The nanobody covered a surface of strands, adjoining loops and a helix on its target, a HicB-like antitoxin domain-containing protein from the Microgenomates group. All structures described here were modeled, and every effect on binding is a prediction drawn from them, not a measurement.

Target sequence: MRNKINQILSSNLHALLWREERWYVNECIELQLASQGKTKPEALKNLEEAIELYLEDEKVVPPKGYSDIELHNLSDMHSYA

Starting nanobody: EVQLVESGGGLVQPGGSLTLSCAASGFPLRYGMSAWYRQAPGKKRELVAGIFVSGSTDYMDSVKGRFTISRDNAKNSVYLQMNSLRAEDTAVYYCATLRFFIGDSNWVWGQGTLVTVSS

Co-folded model of the target and the binder:
């Protein structure tokens, strides 16, 4: 279990986090696995735990994280004309 | 395919208790958050209680101290113990889980189970 979390961290995986109504939601974009929490740190910790459980139960090697990730606001598209 | 099936609803007198059960298939509930929602006639569906991956919980104020959400990972089930029931708890109760993957309609919903609190 602990070795799997270290492999996850070394794989350079990324979480996208946002607020929905009552809770924070985050997703590991490489695995498309999501989790939630009452605070940002709790949501991230729950996501790490969910990834660890998934990788162990399914015997999956963590993928290499994406590189050169960008976040774009599509409502700004007409500003680049 | 992820499916959720609720059970345990029924007619109960004020002050009584019920246990709702939600059995999941096609998705291990331990990977994500599960929740109970309810919808009374003529009202919007509202959150009742949630349980996170860690096992920590969150409750709406009106049910705090009376309702308890729990999860049994071995049975792939989530439960709602409802105590000290009141007439305003009358509603269809829905089990919901956030799916493994983000996308449109991330939540999977059961069909609902009716709880009626009445003399």
């Amino acid at each position: 279990m602990r070795n799997k979390i270290n492999q996850i961290l070394s794989s350079n995986l990324h979480a996208l986090l946002w607020r929905e109504e009552r809770w924070y939601v985050n997703e590991c974009i490489e695995l498309q696995l999501a989790s939630q929490g009452k605070t940002k740190p709790e949501a991230l910790k729950n996501l790490e735990e969910a990834i660890e459980l998934y990788l162990e139960d399914e015997k999956v090697v963590p993928p290499k994280g994406y590189s050169d990730i960008e976040l774009h606001n599509l409502s700004d598209m007409h500003s680049y004309a | 395919e992820v499916q959720l099936v609720e059970s345990g609803g029924g007619l109960v007198q004020p002050g009584g208790s019920l246990t709702l059960s939600c059995a999941a298939s096609g998705f291990p509930l331990r990977y994500g958050m599960s929740a109970w929602y309810r919808q009374a006639p003529g009202k919007k569906r509202e959150l009742v209680a949630g349980i996170f991956v860690s096992g920590s919980t969150d409750y709406m104020d009106s049910v705090k101290g009376r309702f308890t959400i729990s999860r049994d990972n071995a049975k792939n089930s989530v439960y709602l113990q409802m105590n000290s029931l009141r007439a305003e708890d009358t509603a269809v109760y829905y089990c919901a889980t956030l799916r493994f993957f983000i996308g449109d309609s991330n939540w999977v919903w059961g069909q609902g189970t009716l709880v009626t609190v009445s003399s």

Residues are numbered sequentially along each chain, not by an antibody scheme. At the start, the binder's CDR1 lay against the target helix near Leu53 and Asp57. CDR2 stretched from target Arg22 and Trp23 across Gln36 and Lys38 to the helix, while CDR3 ran beside the target strand containing Gln32, Leu33 and Ala34. Each mutant was made from, and compared with, the best design so far, called the working design.

The F52L edit in CDR2 was predicted to impair binding. Binder Phe52 had rested against target Trp23, Gln36, Gly37 and Lys38, and with leucine in its place the nanobody could not be positioned reliably. Leucine is hydrophobic too, but its branched side chain was probably a poor substitute for a flat ring lying over a glycine. Phe52 stayed.

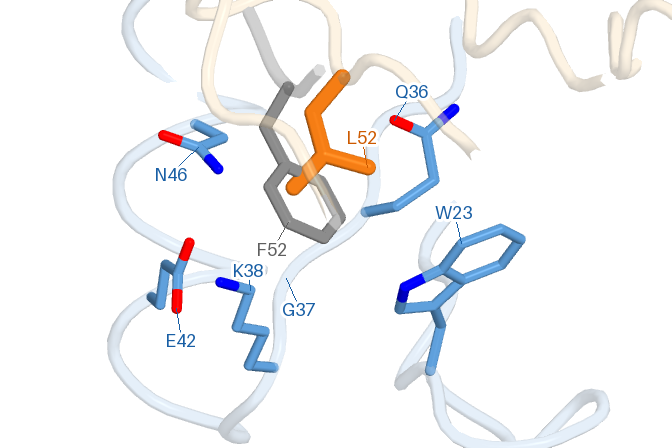
The F52L edit near target Trp23, Gln36, Gly37 and Lys38, with the old side chain in gray, the new one in orange and target residues in blue. Throughout, dashed lines are the polar contacts of just the one model drawn; a bond that most other predictions lack is treated as absent in the text.

With V53I, also in CDR2, predicted binding was stronger. Valine had touched Glu49 and Ala50 of the target helix, whereas isoleucine spanned Asn46, Ala50 and Leu53, suggesting that the extra carbon fitted better along successive helical turns. Elsewhere, binder Phe101 exchanged target Gln32 for Leu33 and Tyr54, and binder Tyr31 lost its contact with that tyrosine. This mutant became the working design.

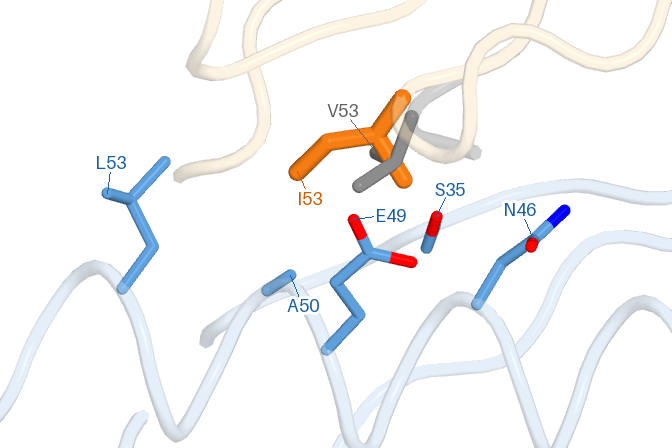
The V53I edit beside target Asn46, Glu49, Ala50 and Leu53.

F100P, in CDR3, left predicted binding about the same. Binder Phe100 had leaned on target Leu33 and Tyr54 and formed a backbone-to-backbone hydrogen bond with Ala34. Proline gave up Tyr54 but preserved the Leu33 contact and the hydrogen bond, so the ring appeared dispensable in this setting. The edit was not adopted.

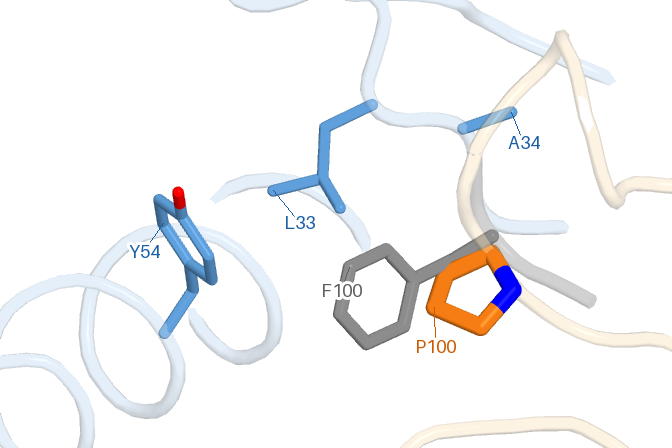
The F100P edit with target Leu33, Ala34 and Tyr54.

The CDR2 mutant Y59N was, by the model, about as likely to bind as the working design. Binder residue 59 hydrogen-bonded to target Arg22 through its backbone both before and after, which probably explained why the side chain mattered little. In the binder framework, Met60 replaced Leu47 against that same arginine. Tyr59 was retained.

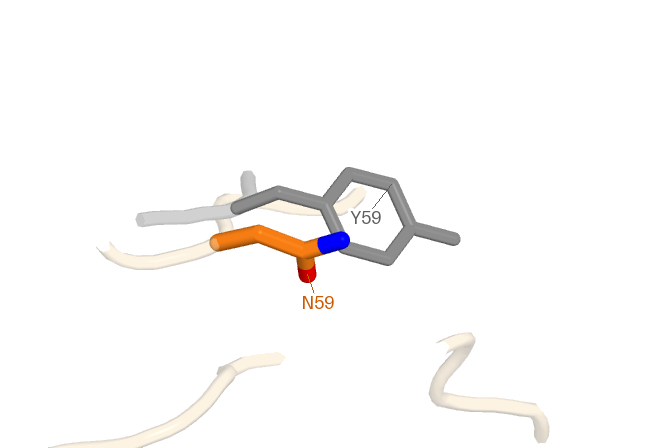
The Y59N edit, with no target residue near enough to be drawn.

F52T was expected to hurt binding severely. The aromatic contacts of binder Phe52 with target Trp23 and the Gln36 to Lys38 stretch gave way to a complex with no dependable arrangement. Threonine is short, branched and partly polar, and presumably could not cover the surface that the ring had occupied. The edit was discarded.

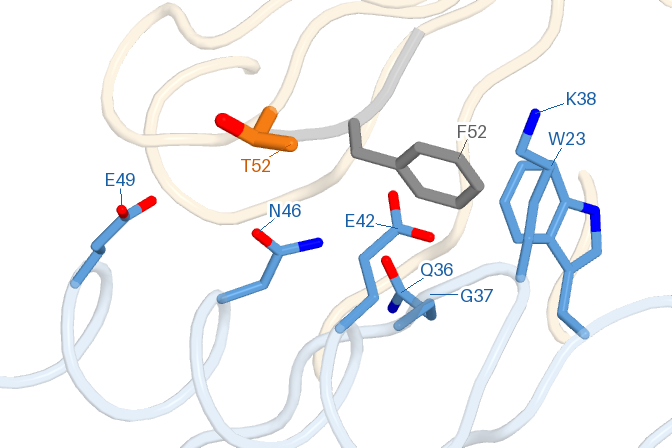
The F52T edit near target Trp23, Gln36, Gly37 and Lys38.

Predicted binding was far weaker with G50P, at the beginning of CDR2. Binder Gly50 had only grazed target Trp23, so lost contacts could hardly account for the result, and the mutant's placement was too uncertain to inspect. Proline adds bulk and restricts the backbone, and it may have distorted the strand leading to binder Phe52. The glycine was kept.

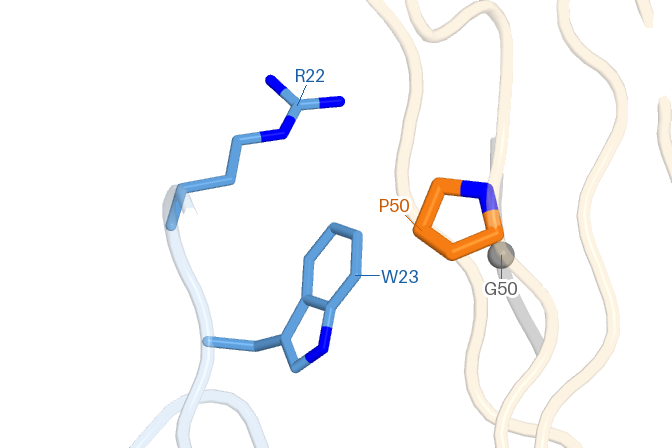
The G50P edit beside target Arg22 and Trp23.

The F52E mutant was much less likely to bind, by the model, and was set aside. No trustworthy binding geometry emerged once the ring was gone. Glutamate would have put a charge where phenylalanine had lain against target Trp23 and Gly37, and the nearby target Lys38 apparently offered too little compensation for losing the packing and shielding a carboxylate from water.

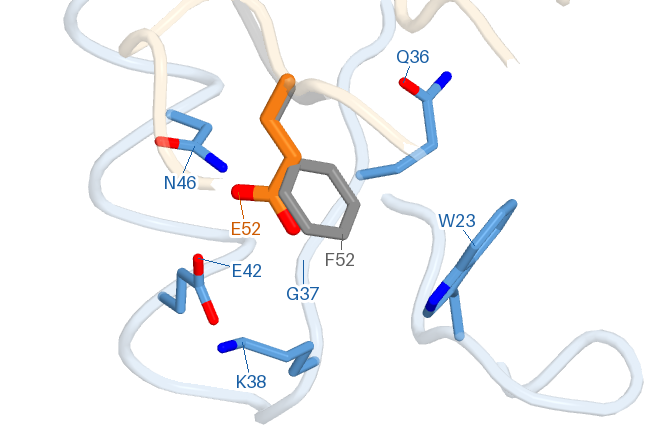
The F52E mutant laid onto the earlier design's pose, with target Trp23, Gln36, Gly37 and Lys38.

R99P, in CDR3, was predicted to improve binding. Neither arginine nor proline made a lasting contact with the target, so direct interactions did not explain the gain. Nearby, binder Ile102 picked up target Gln32, while binder Leu98 and Phe100 lost target Gln36 and Tyr54, respectively. Proline may have steadied the loop in a shape suited to the target strand. The working design now carried V53I+R99P.

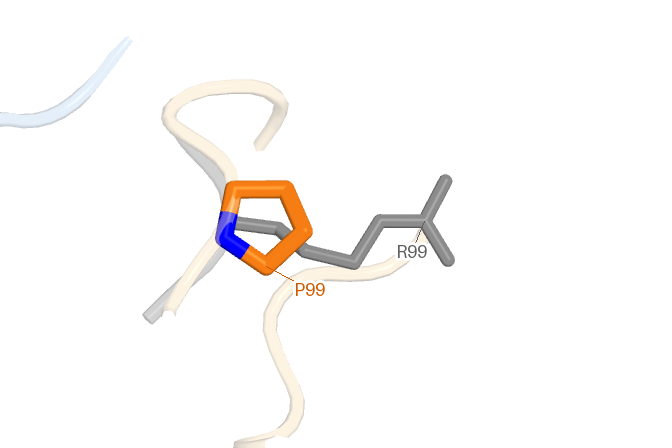
The R99P edit, with no target residue within drawing distance.

The CDR2 edit S54G made no appreciable difference to predicted binding. Serine had hydrogen-bonded to target Asn46, whereas glycine merely brushed Asn46 and Glu49. That bond seemed to contribute little overall, as is common where water can take the place of a polar partner. The working design kept Ser54.

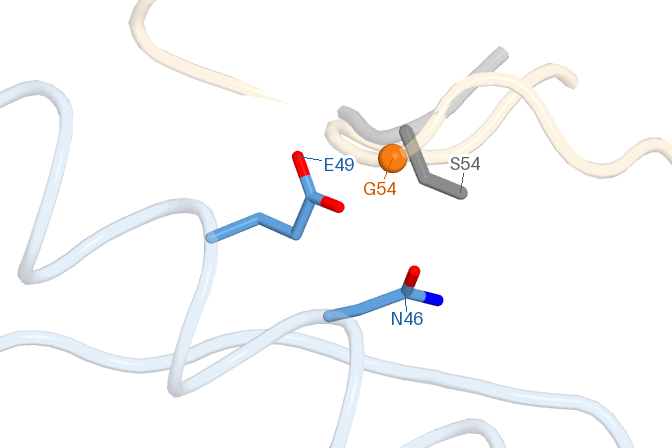
The S54G edit next to target Asn46 and Glu49.

F100P, this time made alongside binder Pro99, was expected to hurt binding. Phenylalanine had been in contact with target Leu33 and Ala50, and proline held only the backbone hydrogen bond to Ala34. Unlike the earlier F100P mutant, this one lost Leu33, perhaps because consecutive prolines left the loop too little freedom to adjust. The effect of the edit thus depended on its background, and it was not carried forward.

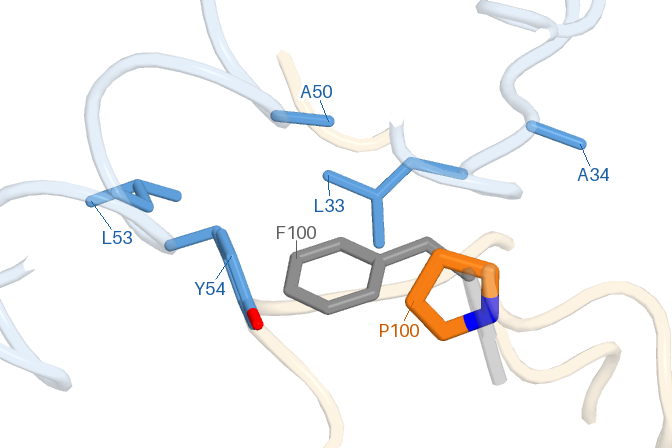
The F100P edit with target Leu33, Ala34, Ala50, Leu53 and Tyr54.

With S56T in CDR2, predicted binding was essentially unchanged. Serine and threonine both carry a hydroxyl, and each hydrogen-bonded to Glu42 on the target helix. The added methyl group found no new partner, and Ser56 remained in the working design.

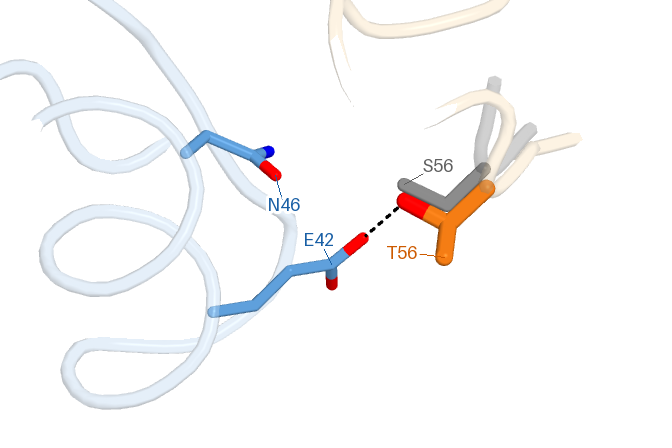
The S56T edit beside target Glu42 and Asn46.

Y31S, in CDR1, made the nanobody less likely to bind, by the model. Tyrosine had lain against target Leu53 and Asp57 and hydrogen-bonded to the latter, while serine scarcely reached Leu53. Binder Phe101 also lost its contact with target Tyr54. Serine kept a hydroxyl but was probably too short to bring it to the helix, and the edit was dropped.

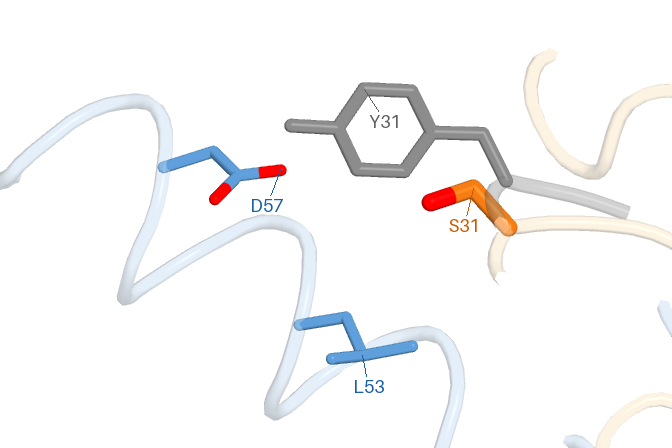
The Y31S edit near target Leu53 and Asp57.

The F100R edit was expected to help binding. Arginine preserved the contact with target Leu33 and the backbone bond to Ala34, traded Ala50 for Tyr54, and added a salt bridge to target Glu58. Its long aliphatic stem plausibly did the packing work of the ring while its charged tip reached the acidic end of the helix. Binder Ile102 also gained target Trp18, and binder Met60 took over from Leu47 against target Arg22. The working design became V53I+R99P+F100R.

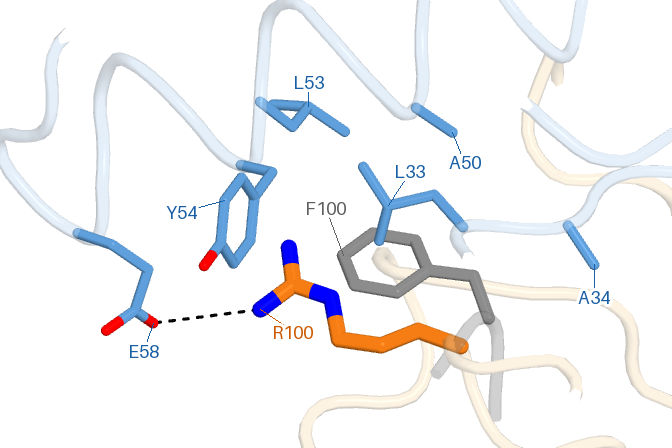
The F100R edit with target Leu33, Ala34, Tyr54 and Glu58.

F52D was predicted to impair binding greatly. Binder Phe52 had still been seated on target Trp23, Gln36, Gly37 and Lys38, and the aspartate mutant had no reliably defined position on the target. Aspartate carries the charge of glutamate on a shorter side chain, and it likewise lacks the broad nonpolar face that this patch seemed to need. The edit was rejected.

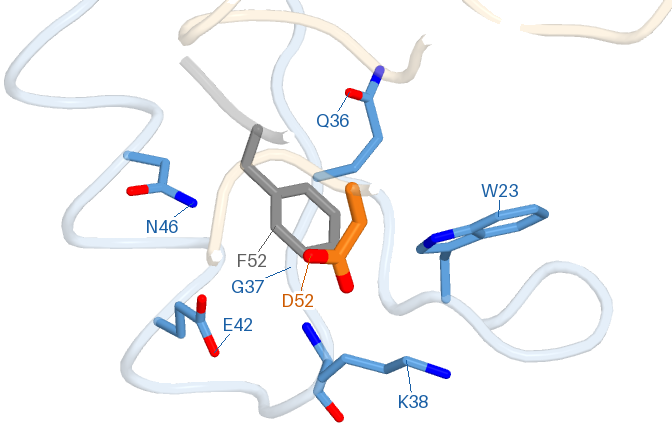
The F52D edit near target Trp23, Gln36, Gly37 and Lys38.

With R100N, predicted binding was much weaker. Asparagine only skimmed target Gln32, Leu33 and Ala34, losing arginine's packing, its salt bridge to Glu58 and its backbone bond to Ala34. The losses spread along CDR3: binder Phe101 left target Leu33 and Tyr54, and binder Ile102 lost its backbone bond with target Gln32. A short polar side chain apparently could not hold the loop against the strand, and Arg100 was kept.

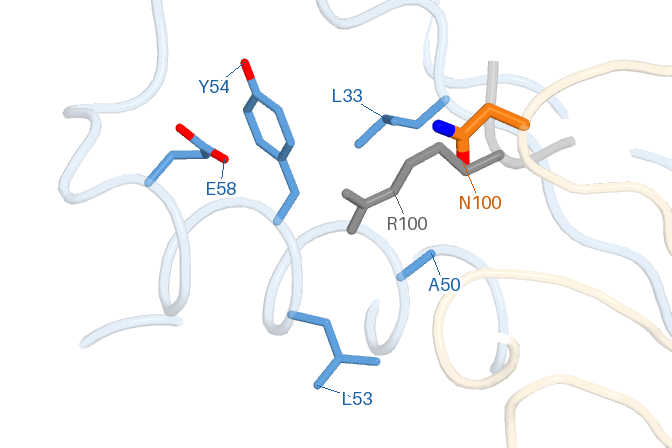
The R100N edit beside target Leu33, Tyr54 and Glu58.

F52L, now made on V53I+R99P+F100R, left the nanobody far less likely to bind, by the model. As in the starting design, removing the ring from target Trp23 and the Gln36 to Lys38 stretch made the arrangement of the complex uncertain. The edits gained elsewhere did not appear to have eased the dependence on binder Phe52, which was retained.

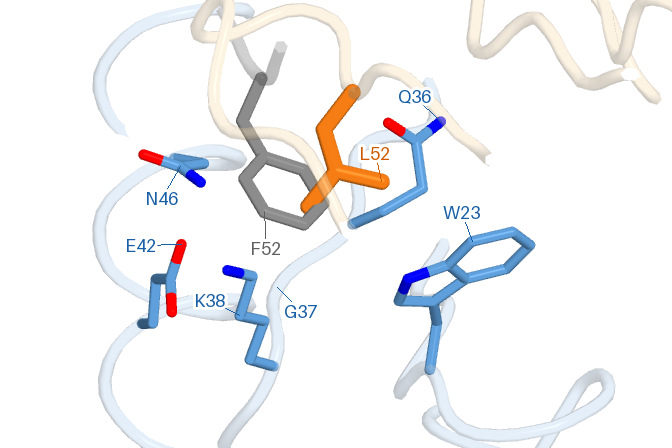
The F52L edit with target Trp23, Gln36, Gly37 and Lys38.

The CDR3 edit I102N was expected to hurt binding substantially. Isoleucine had nestled among target Trp18, Glu27, Gln32 and Ala34, with a backbone-to-backbone hydrogen bond to Gln32. Asparagine made only glancing contact with Gln32 and Ala34, and binder Phe101 lost target Tyr54. Because the two side chains are similar in size, the loss probably reflected polarity and shape more than bulk. The edit was not kept.

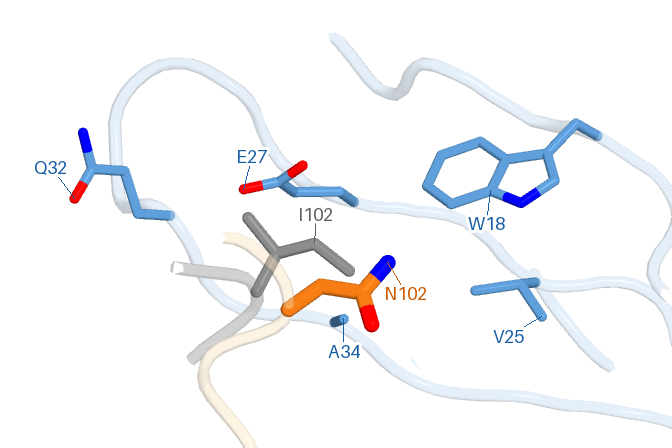
The I102N edit among target Trp18, Val25, Glu27, Gln32 and Ala34.

The best design overall was V53I+R99P+F100R. Its predicted binding was far stronger than that of the starting nanobody, although confidence in the modeled interface was only moderate.

Final nanobody: EVQLVESGGGLVQPGGSLTLSCAASGFPLRYGMSAWYRQAPGKKRELVAGIFISGSTDYMDSVKGRFTISRDNAKNSVYLQMNSLRAEDTAVYYCATLPRFIGDSNWVWGQGTLVTVSS

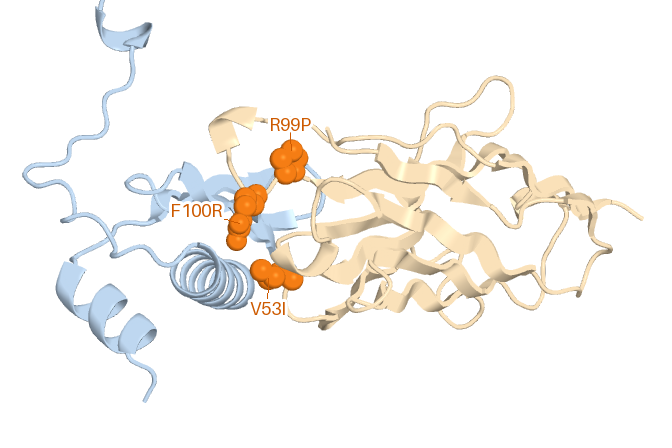
The whole final complex, with the target in pale blue, the binder in pale orange and the side chains changed by V53I+R99P+F100R as orange spheres.

Taken together, the predictions favored a binder anchored through both CDR2 and CDR3. In CDR2, they called for the aromatic ring of Phe52 over target Trp23 and Gln36 to Lys38, and preferred isoleucine to valine at binder position 53, facing the helix. In CDR3, they favored proline at 99, arginine at 100 to lie on target Leu33 and reach Glu58, and hydrophobic isoleucine at 102 near target Trp18, with the loop's backbone bonded to target Gln32 and Ala34. In CDR1, the long aromatic side chain of Tyr31 supplied a further hold on target Asp57. Binder positions 54, 56 and 59 each tolerated the one replacement tried, without a predicted gain.

The predictions argued against aliphatic, small polar or acidic side chains at binder position 52, and against short polar ones at 31, 100 and 102. Proline depended on its setting: it was expected to help at 99, but was best avoided at 50, and at 100 once another proline preceded it.